# Antibody Fv design against a halobacterial PadR-like regulator

The binder covered a mixed polar and hydrophobic surface on a PadR-like family transcriptional regulator from Halobacteria. The site ran from a helix bearing aliphatic and acidic side chains, through a loop to a second helix, and onto neighboring strands and their arginine-bearing turn.

Target sequence: MDDLTGFQRDILYVIAGGDQLNGLAIKAELEDYYETEVHHGRLYPNLDTLGNKGLIEKGEVDRRSNYYALMARGQREIKARQAWEEQYIALSTGESTAEESTDEDEGGDDTKTESTGGELAE

Starting antibody Fv: VH: QVQLVQSGAEVKKPGASVKVSCKASGYIFTFSVMHWVRQAPGQGLEWMGRIIIQTDTKKYAPRLQDRVTMTRDTSTSTVYMELSSLRSEDTAVYYCAREDYNEYEYSDYWGQGTTVTVSS VL: DVVMTQSPLSLPVTLGQPASISCKSSQSLEDSDGYTYLNWFQQRPGQSPRRLIYEVSNRLSGVPDRFSGSGSGTDFTLKISRVEAEDVGVYYCMQTLRGPYTFGQGTRLEIK

This is the structural model for those sequences.
Amino acid sequence: MDDLTGFQRDILYVIAGGDQLNGLAIKAELEDYYETEVHHGRLYPNLDTLGNKGLIEKGEVDRRSNYYALMARGQREIKARQAWEEQYIALSTGESTAEESTDEDEGGDDTKTESTGGELAE
Amino acid sequence: QVQLVQSGAEVKKPGASVKVSCKASGYIFTFSVMHWVRQAPGQGLEWMGRIIIQTDTKKYAPRLQDRVTMTRDTSTSTVYMELSSLRSEDTAVYYCAREDYNEYEYSDYWGQGTTVTVSS
Amino acid sequence: DVVMTQSPLSLPVTLGQPASISCKSSQSLEDSDGYTYLNWFQQRPGQSPRRLIYEVSNRLSGVPDRFSGSGSGTDFTLKISRVEAEDVGVYYCMQTLRGPYTFGQGTRLEIK
Repeated sequence: MDDLTGFQRDILYVIAGGDQLNGLAIKAELEDYYETEVHHGRLYPNLDTLGNKGLIEKGEVDRRSNYYALMARGQREIKARQAWEEQYIALSTGESTAEESTDEDEGGDDTKTESTGGELAE
Repeated sequence: QVQLVQSGAEVKKPGASVKVSCKASGYIFTFSVMHWVRQAPGQGLEWMGRIIIQTDTKKYAPRLQDRVTMTRDTSTSTVYMELSSLRSEDTAVYYCAREDYNEYEYSDYWGQGTTVTVSS
Repeated sequence: DVVMTQSPLSLPVTLGQPASISCKSSQSLEDSDGYTYLNWFQQRPGQSPRRLIYEVSNRLSGVPDRFSGSGSGTDFTLKISRVEAEDVGVYYCMQTLRGPYTFGQGTRLEIK
């Protein structure tokens, strides 16, 4: 994760939130977040870099279409990054929902269900 | 061989809703982004929004976001656009359009259009 | 929103003569990598629109080479080197750099 550009990290999170995404879907998700176009000439070389680092796989659906999916190493790197980030971010997993939110020291809630933050955002 | 076939013309009263369908064939439906564009009589084109089929992620034009809903049914390869609280200015031809852009080539395909008339 | 302004809005042309359509955007359509997101569409009478040109100057497959696009930044031009009868219709520029995607008002090309 520390050897990735911000763009490469964003790609990795988009792939993690999906299921065997093709490049067009990844492109469109990033464009929604950035509110600007993401050119295929920027996207595909960075997908190749993530593949070469063993973080994602590229599979063929047919001659024109490829899918991208997170490899086991990519899953571990994301989880490790999230755990590291939590040390510096005051997150309350219970603040927004009754089912998950309950790790406050007030003790009272039906308790946090659960949270697995970014993974739930799929 | 790519085809986008839209549902037939609709006549609605103000305040009603309309749901236009766009059935796709000839390609991998889930590997696409579907746009909706409308054209009022004698007027230009207006982009309404799009849906990323694979992720069910939607983006709507801000002018319409409170009234438009786009959905898809992967089992029938069909995309839907629903517009609620119809007004006379919503009278238009509604097009679905598929953008086909991969690392090798660029093309797009348009449905035949669906006329929606809103009149009292 | 990015405003796209076309001129002229009506363009009568003699068969076999050139035609030129201007499109101006309210802000640059160039991204930080130098790509420019300006498209041209044609809508023939009674038909759905079709894309002619993407990224300023790239013709889609099946588009005759008498159509050419040029420009940069905020100023763009579609040219038809020799107008044919089948070219009658309305032409739109469109930007796809920023959402919402926005079209110009359209230019109606007619044969005099």

All structures and effects described here were predicted by a model rather than measured, and real binding may differ. Binder residues are marked HC (heavy chain) or LC (light chain), and unmarked residues belong to the target. Numbering is sequential along each chain and follows no antibody scheme.

At the start, CDR-H2 lay against the target from D19 to E29, while CDR-H1 touched N22, V61 and S65. CDR-H3 reached H40, Y44, K58 and R64, and the light chain covered the loop from T36 to H39. Each round was built on, and compared with, the best design so far.

## CDR-H3 and the charged residues around the site

In round 1, HC N102D had essentially no effect on predicted binding. The CDR-H3 asparagine had only grazed Y44 and R64, whereas aspartate formed a salt bridge with R64. An exposed ion pair may barely repay the cost of shedding water. The mutation was not kept.

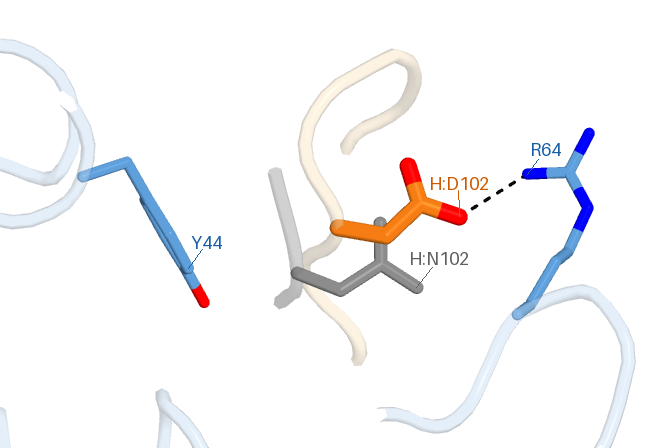
HC N102D beside target Y44 and R64, with the old side chain in gray, the new one in orange and target residues in blue. Each close-up shows one of several predicted models, with close polar atoms joined by dashes; the discussion ignores those that don't recur across predictions.

Round 2 paired HC Y101W with LC Y37R, and the computed effect was neutral. Tryptophan still lay against H40 but lost the tyrosine's hydrogen bond to it, and touched L24 instead of K27. LC R37 preserved packing with E37 and H39 and added a salt bridge to E37. LC Y101 also engaged E37, and LC D33 reached R42. Gains and losses may have cancelled, and neither mutation was retained.

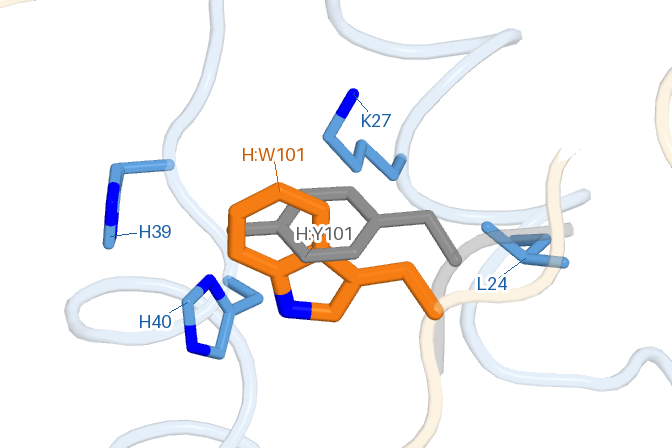
HC Y101W with target L24, K27, H39 and H40.

In round 3, HC R50L was predicted to leave the Fv binding about as tightly. The CDR-H2 arginine had formed a salt bridge with D32, while leucine made no lasting contact. That bridge therefore seemed dispensable in this background, although the arginine stayed.

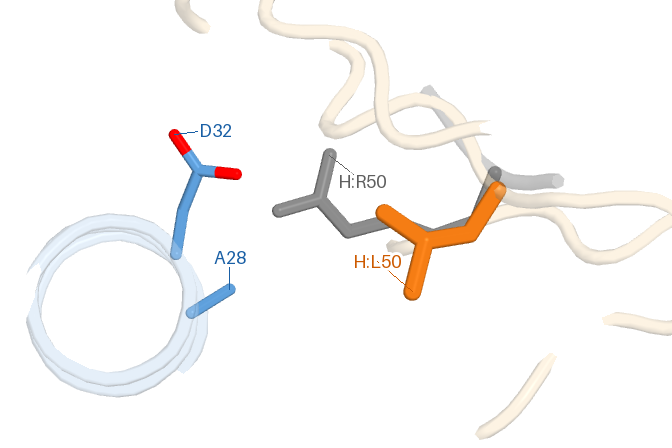
HC R50L near target A28 and D32.

Round 4 combined HC D100Y, HC E103A and LC R98S, which in the model appeared to compromise binding severely. Previously, HC D100 had paired with R64, HC E103 had paired with K58 and rested on Y44, and LC R98 had skimmed E35 and T36. The rejected variant could not be placed reliably on the target. Removing two acidic partners of basic residues was a plausible cause, but no mutation was tested alone.

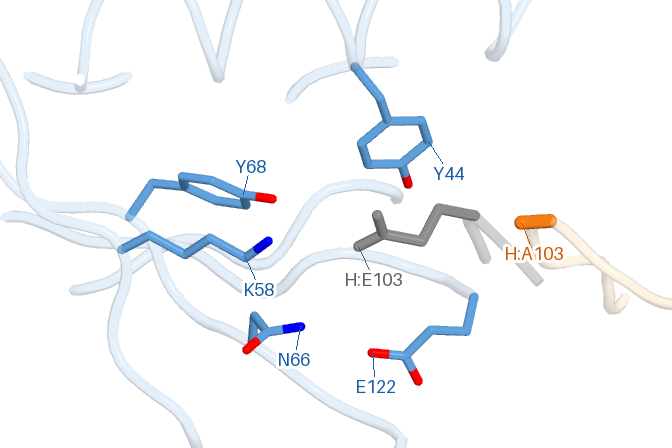
HC E103A with target Y44, K58, N66 and Y68.

When introduced in round 5, HC N102S made no appreciable difference to predicted binding. Serine, like asparagine, only brushed R64, suggesting that this position contributed little at that stage. The starting design remained the best design so far.

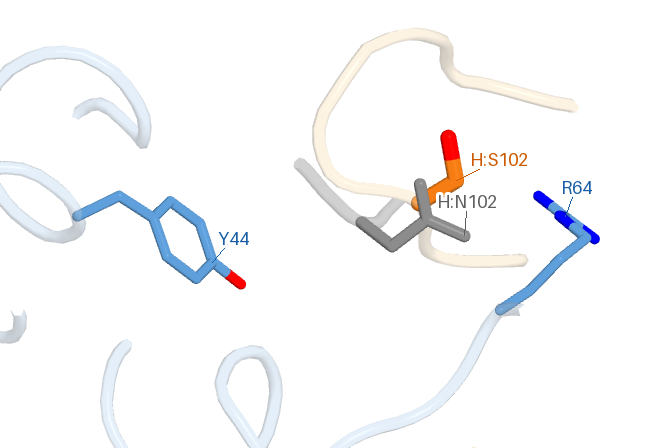
HC N102S beside target Y44 and R64.

## The target's E37 to H40 segment and the flanking contacts

Round 6 brought HC I28G, LC Y37F and LC T96S, with a neutral computed effect. Glycine gave up faint CDR-H1 contacts with V61, D62 and S65. LC F37 packed against E37 and H39 as tyrosine had, suggesting that the hydroxyl was unnecessary, and LC S96 stayed at the margin of E37. Among other adjustments, HC F31 left S65 and gained a backbone hydrogen bond to N22. Nothing was carried forward.

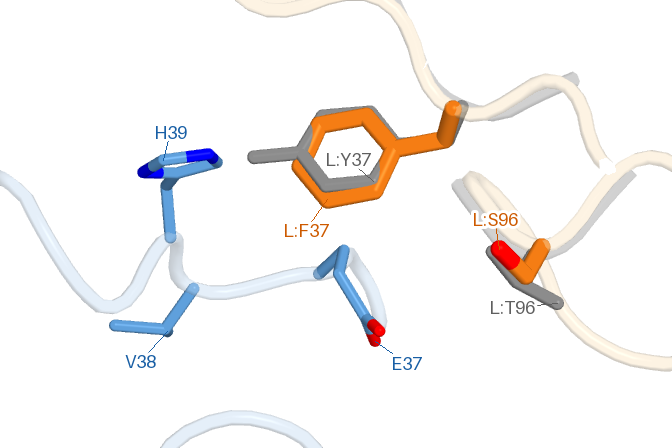
LC Y37F and LC T96S with target E37, V38 and H39.

In round 7, HC T57K, HC Y101L and LC E55A were predicted to leave the Fv binding far less tightly. The original side chains had hydrogen-bonded to and packed against E29, H40 and H39, respectively. No dependable binding arrangement emerged, and the set was discarded. Disturbing polar contacts across three binder loops may have been too much, though the blame could not be divided.

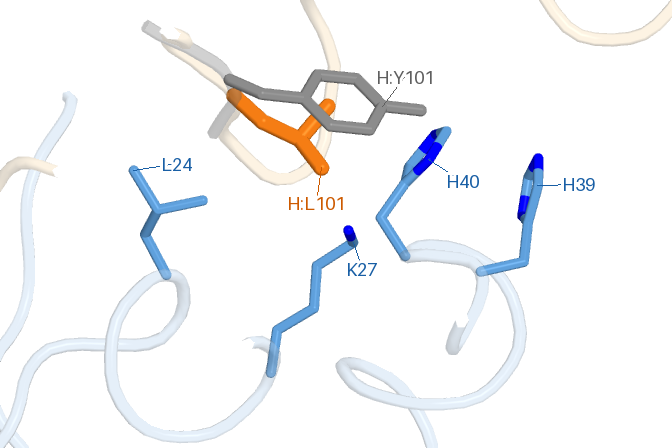
HC Y101L with target L24, K27, H39 and H40.

Round 8 joined HC Y101H with LC Y37F, which appeared to boost modelled binding. Histidine kept the hydrogen bond and packing with H40 but no longer touched K27, while LC F37 maintained the contacts with E37 and H39. Because LC Y37F had been part of a neutral set in round 6, the smaller polar ring facing H40 was the likelier contributor, though it was not isolated. Both mutations entered the best design so far.

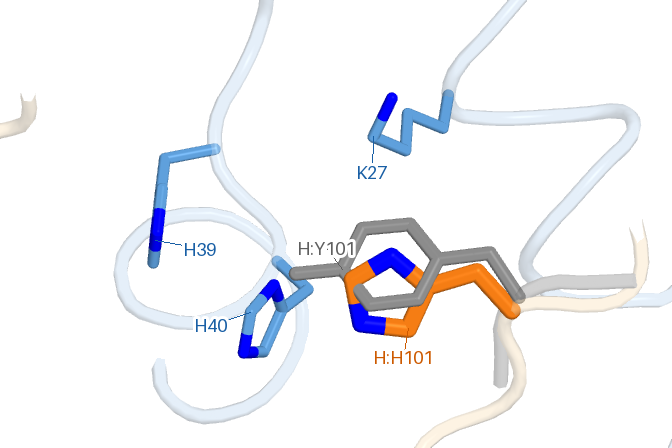
HC Y101H with target K27, H39 and H40.

Introduced together in round 9, HC F31E, HC R50Y and LC Y35E greatly impaired predicted binding and were dropped. HC F31 had lain against N22, V61 and S65, and LC Y35 against H39. HC R50 had by then been contacting A28 and pairing with target E31 and D32. The variant's position was too uncertain to assign new contacts. Replacing aromatic rings with carboxylates while removing a positive charge probably suited this partly acidic surface poorly.

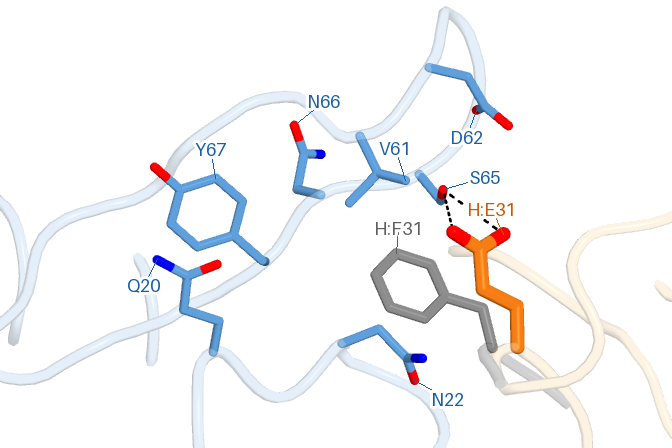
HC F31E with target N22, V61, S65 and Y67.

Round 10 comprised HC N102D, LC D33E and LC F37Y, and its computed effect was neutral. HC D102 exchanged a hydrogen bond to the R64 backbone for a salt bridge, and the longer LC E33 settled against R42, previously only grazed. Restoring LC Y37 left packing with E37 and H39 intact, again suggesting that either ring served. The round 8 design stood.

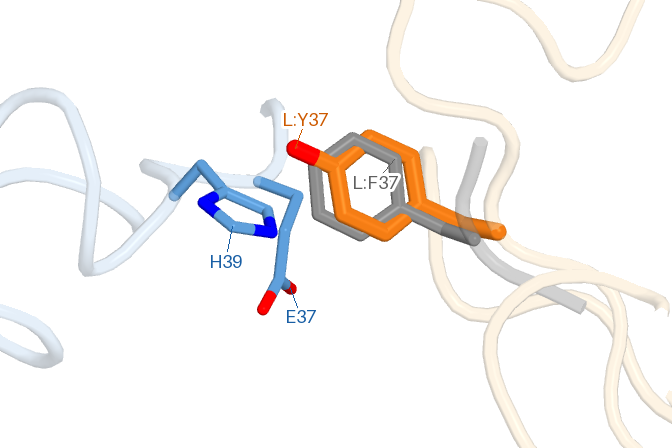
LC F37Y beside target E37 and H39.

## The heavy chain across target L24, H40 and R64

In round 11, HC E99F, HC N102D and HC E105G were predicted to make the Fv bind far more tightly. HC E99 had scarcely reached L24, and its replacement made no stable target contact. HC D102 packed against L24 and traded the hydrogen bond to the R64 backbone for a salt bridge. HC G105 hydrogen-bonded to R64 through its own backbone, where glutamate had made only slight contact.

HC N102D had been neutral alone, so the gain probably required at least one of its companions. Glycine's flexibility or the reduced negative charge might have let CDR-H3 settle differently. All three mutations were carried forward.

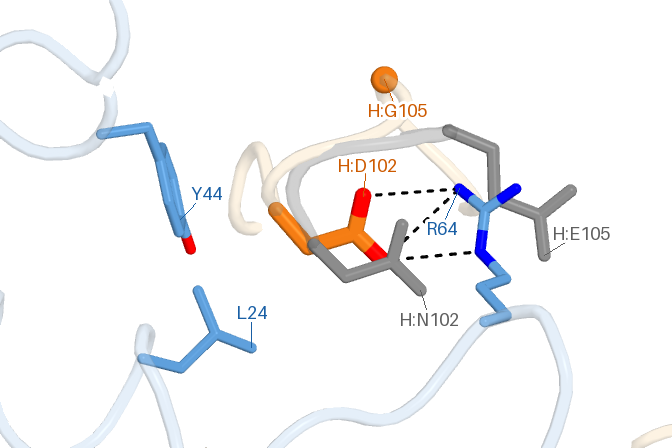
HC N102D and HC E105G with target L24, Y44 and R64.

Round 12 combined HC Q54R, HC H101Y and LC Y101L, which appeared to weaken modelled binding sharply. HC R54 kept hydrogen bonds to the D19 and Q20 backbones but lost the one to N22. HC Y101 contacted H40 much as histidine had, while LC L101, lacking a hydroxyl, lost the bond to E37. Elsewhere, HC E103 lost hydrogen bonds to Y44 and N66, and HC Y104 left R64. New contacts, including one from LC T96 to E37, apparently did not compensate, and the set was rejected.

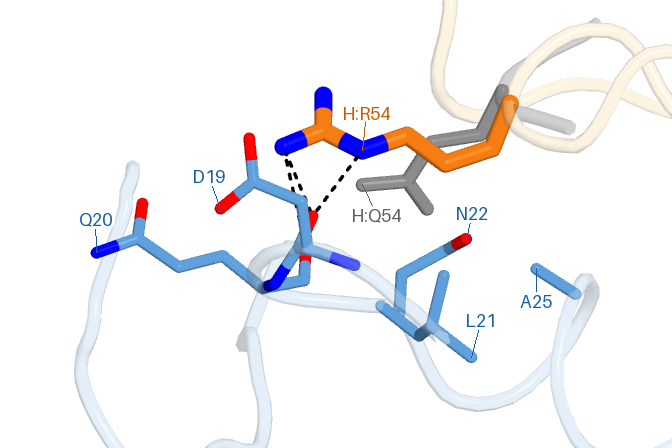
HC Q54R with target D19, Q20, L21 and N22.

On its own in round 13, HC H101S improved predicted binding and was kept. Serine preserved the hydrogen bond to H40 without the ring's packing. HC D100 now rested on L24, HC D102 on Y44 and HC T55 on E29, suggesting that a small side chain let other residues fit more closely. The gain came despite losing the HC D102 salt bridge to R64 and the HC E103 backbone bond to Y44.

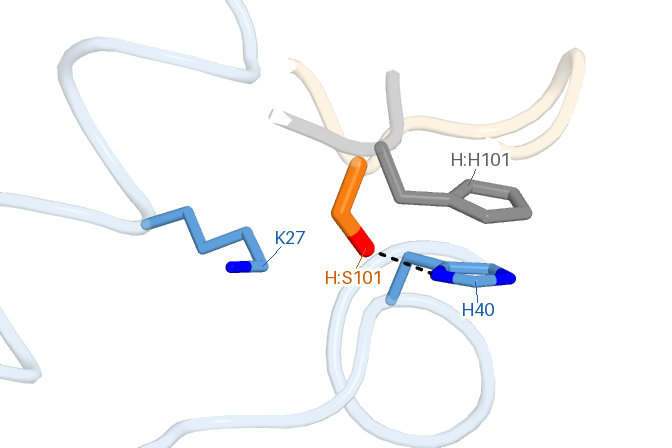
HC H101S beside target K27 and H40.

Round 14 introduced HC E103M, HC Y106K and LC R98G, with a strongly unfavorable computed effect. HC E103 had engaged Y44, K58 and N66, HC Y106 had leaned on H40, and LC R98 had been peripheral. None of the replacements held a target contact, and the hydrogen bonds from HC S101 to H40 and HC Y104 to N66 also disappeared. As in round 4, losing the charge partner of K58 was a reasonable but unproven explanation. The round 13 design stayed.

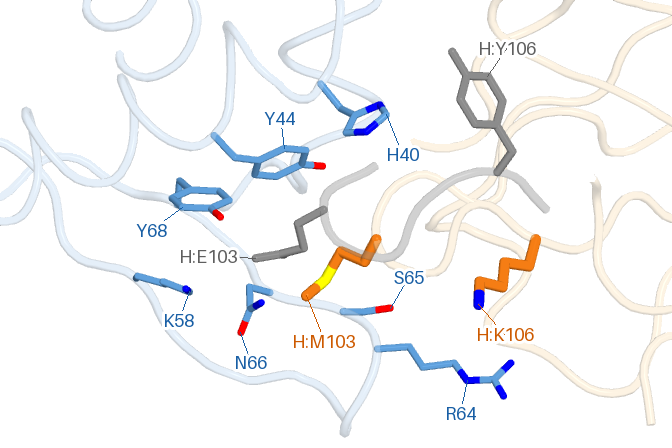
HC E103M and HC Y106K with target H40, Y44, K58 and N66.

## CDR-H1, CDR-L1 and their neighbors

In round 15, HC F31Y, HC D102W and LC Y35Q were expected from the model to leave binding much weaker. HC Y31 gained a backbone hydrogen bond to N22 but lost S65 and Y67. HC W102 touched H40 instead of L24, while LC Q35 stayed against H39. The Fv shifted, breaking the HC S101 bond to H40 and the HC E103 bridge to K58. Added heavy-chain bulk may have displaced it, and the mutations were not kept.

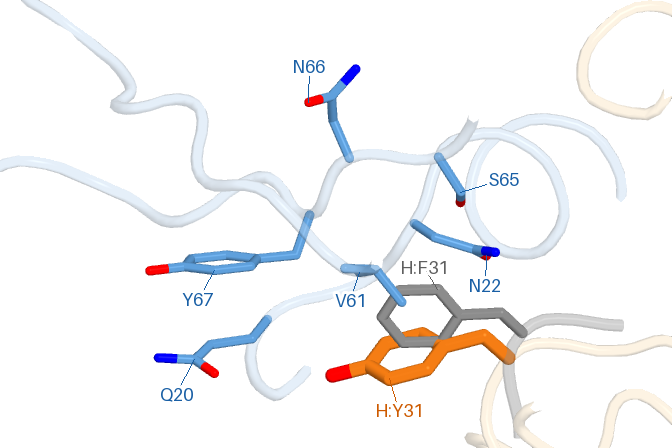
HC F31Y with target N22, V61, S65 and Y67.

Round 16 combined HC V33F, HC K59H and LC Y35H, which appeared to compromise predicted binding badly. HC F33 extended its packing from L24 to A28, HC H59 turned a glancing contact with D32 into a hydrogen bond, and LC H35 remained on H39. However, HC F31 lost Y67, HC I52 lost E29, and HC R50 switched from D32 to target E31. The new contacts may have come at the expense of the existing fit, and this set was also dropped.

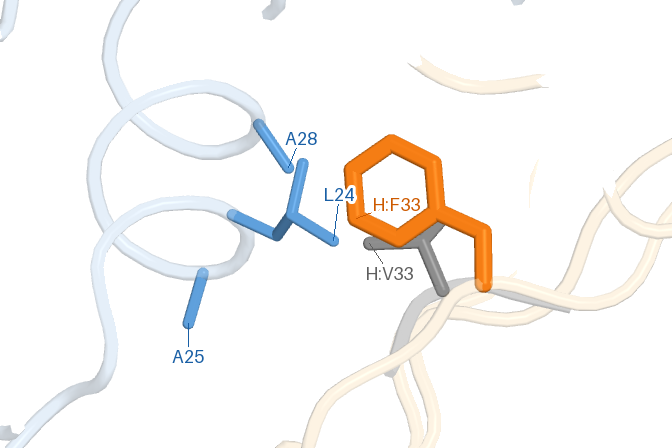
HC V33F with target L24, A25 and A28.

When introduced in round 17, HC I28L and HC S101Y greatly impaired predicted binding and were rejected. Leucine touched V61 as isoleucine had. Tyrosine packed against H40 without serine's hydrogen bond, and HC V33 lost L24, although the HC D102 bridge to R64 returned. Together with round 13, this pointed to bulk at HC position 101 as the likelier problem.

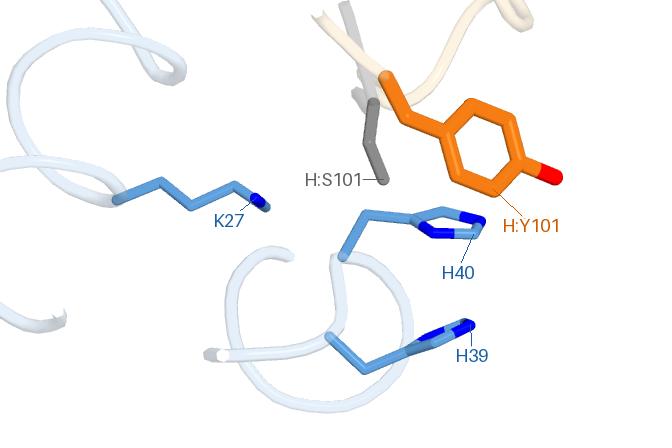
HC S101Y with target K27, H39 and H40.

## The whole interface

The best design overall came from round 13. It carried HC E99F, HC Y101S, HC N102D, HC E105G and LC Y37F, and was predicted to bind far better than the start, with a confidently modelled interface.

Final Fv: VH: QVQLVQSGAEVKKPGASVKVSCKASGYIFTFSVMHWVRQAPGQGLEWMGRIIIQTDTKKYAPRLQDRVTMTRDTSTSTVYMELSSLRSEDTAVYYCARFDSDEYGYSDYWGQGTTVTVSS VL: DVVMTQSPLSLPVTLGQPASISCKSSQSLEDSDGYTFLNWFQQRPGQSPRRLIYEVSNRLSGVPDRFSGSGSGTDFTLKISRVEAEDVGVYYCMQTLRGPYTFGQGTRLEIK

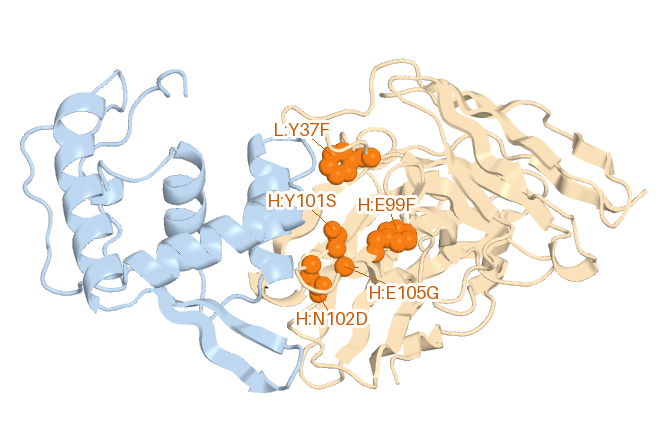
The final complex, with the target in pale blue, the binder in pale orange and side chains that differ from the start as orange spheres.

The predictions most clearly favored a small hydrogen-bonding side chain at HC position 101, facing H40. They also favored HC F99, HC D102 and HC G105 as a group, in a CDR-H3 that packed against L24 and Y44. Acidic HC E103 paired with K58, while aromatic HC Y104 and HC Y106 lay against R64 and H40.

Support for the other positions came from contacts and combined mutations, so it was less direct. The preferred design placed aromatic HC F31 by V61 and Y67, aliphatic HC V33 and HC I52 on the L24 helix, the HC Q54 amide against the target backbone, and the HC T55 and HC T57 hydroxyls at E29. Aromatic LC Y35 and LC F37 covered H39, while LC E55 and LC Y101 hydrogen-bonded to H39 and E37, respectively.

The predictions argued against combinations that added bulk at HC positions 33 or 102, restored tyrosine at HC position 101, removed HC E103, or turned contacting aromatics into acids. They gave little reason to pursue salt bridges to R64 or D32 for their own sake, and favored a close fit that preserved the hydrogen bond to H40.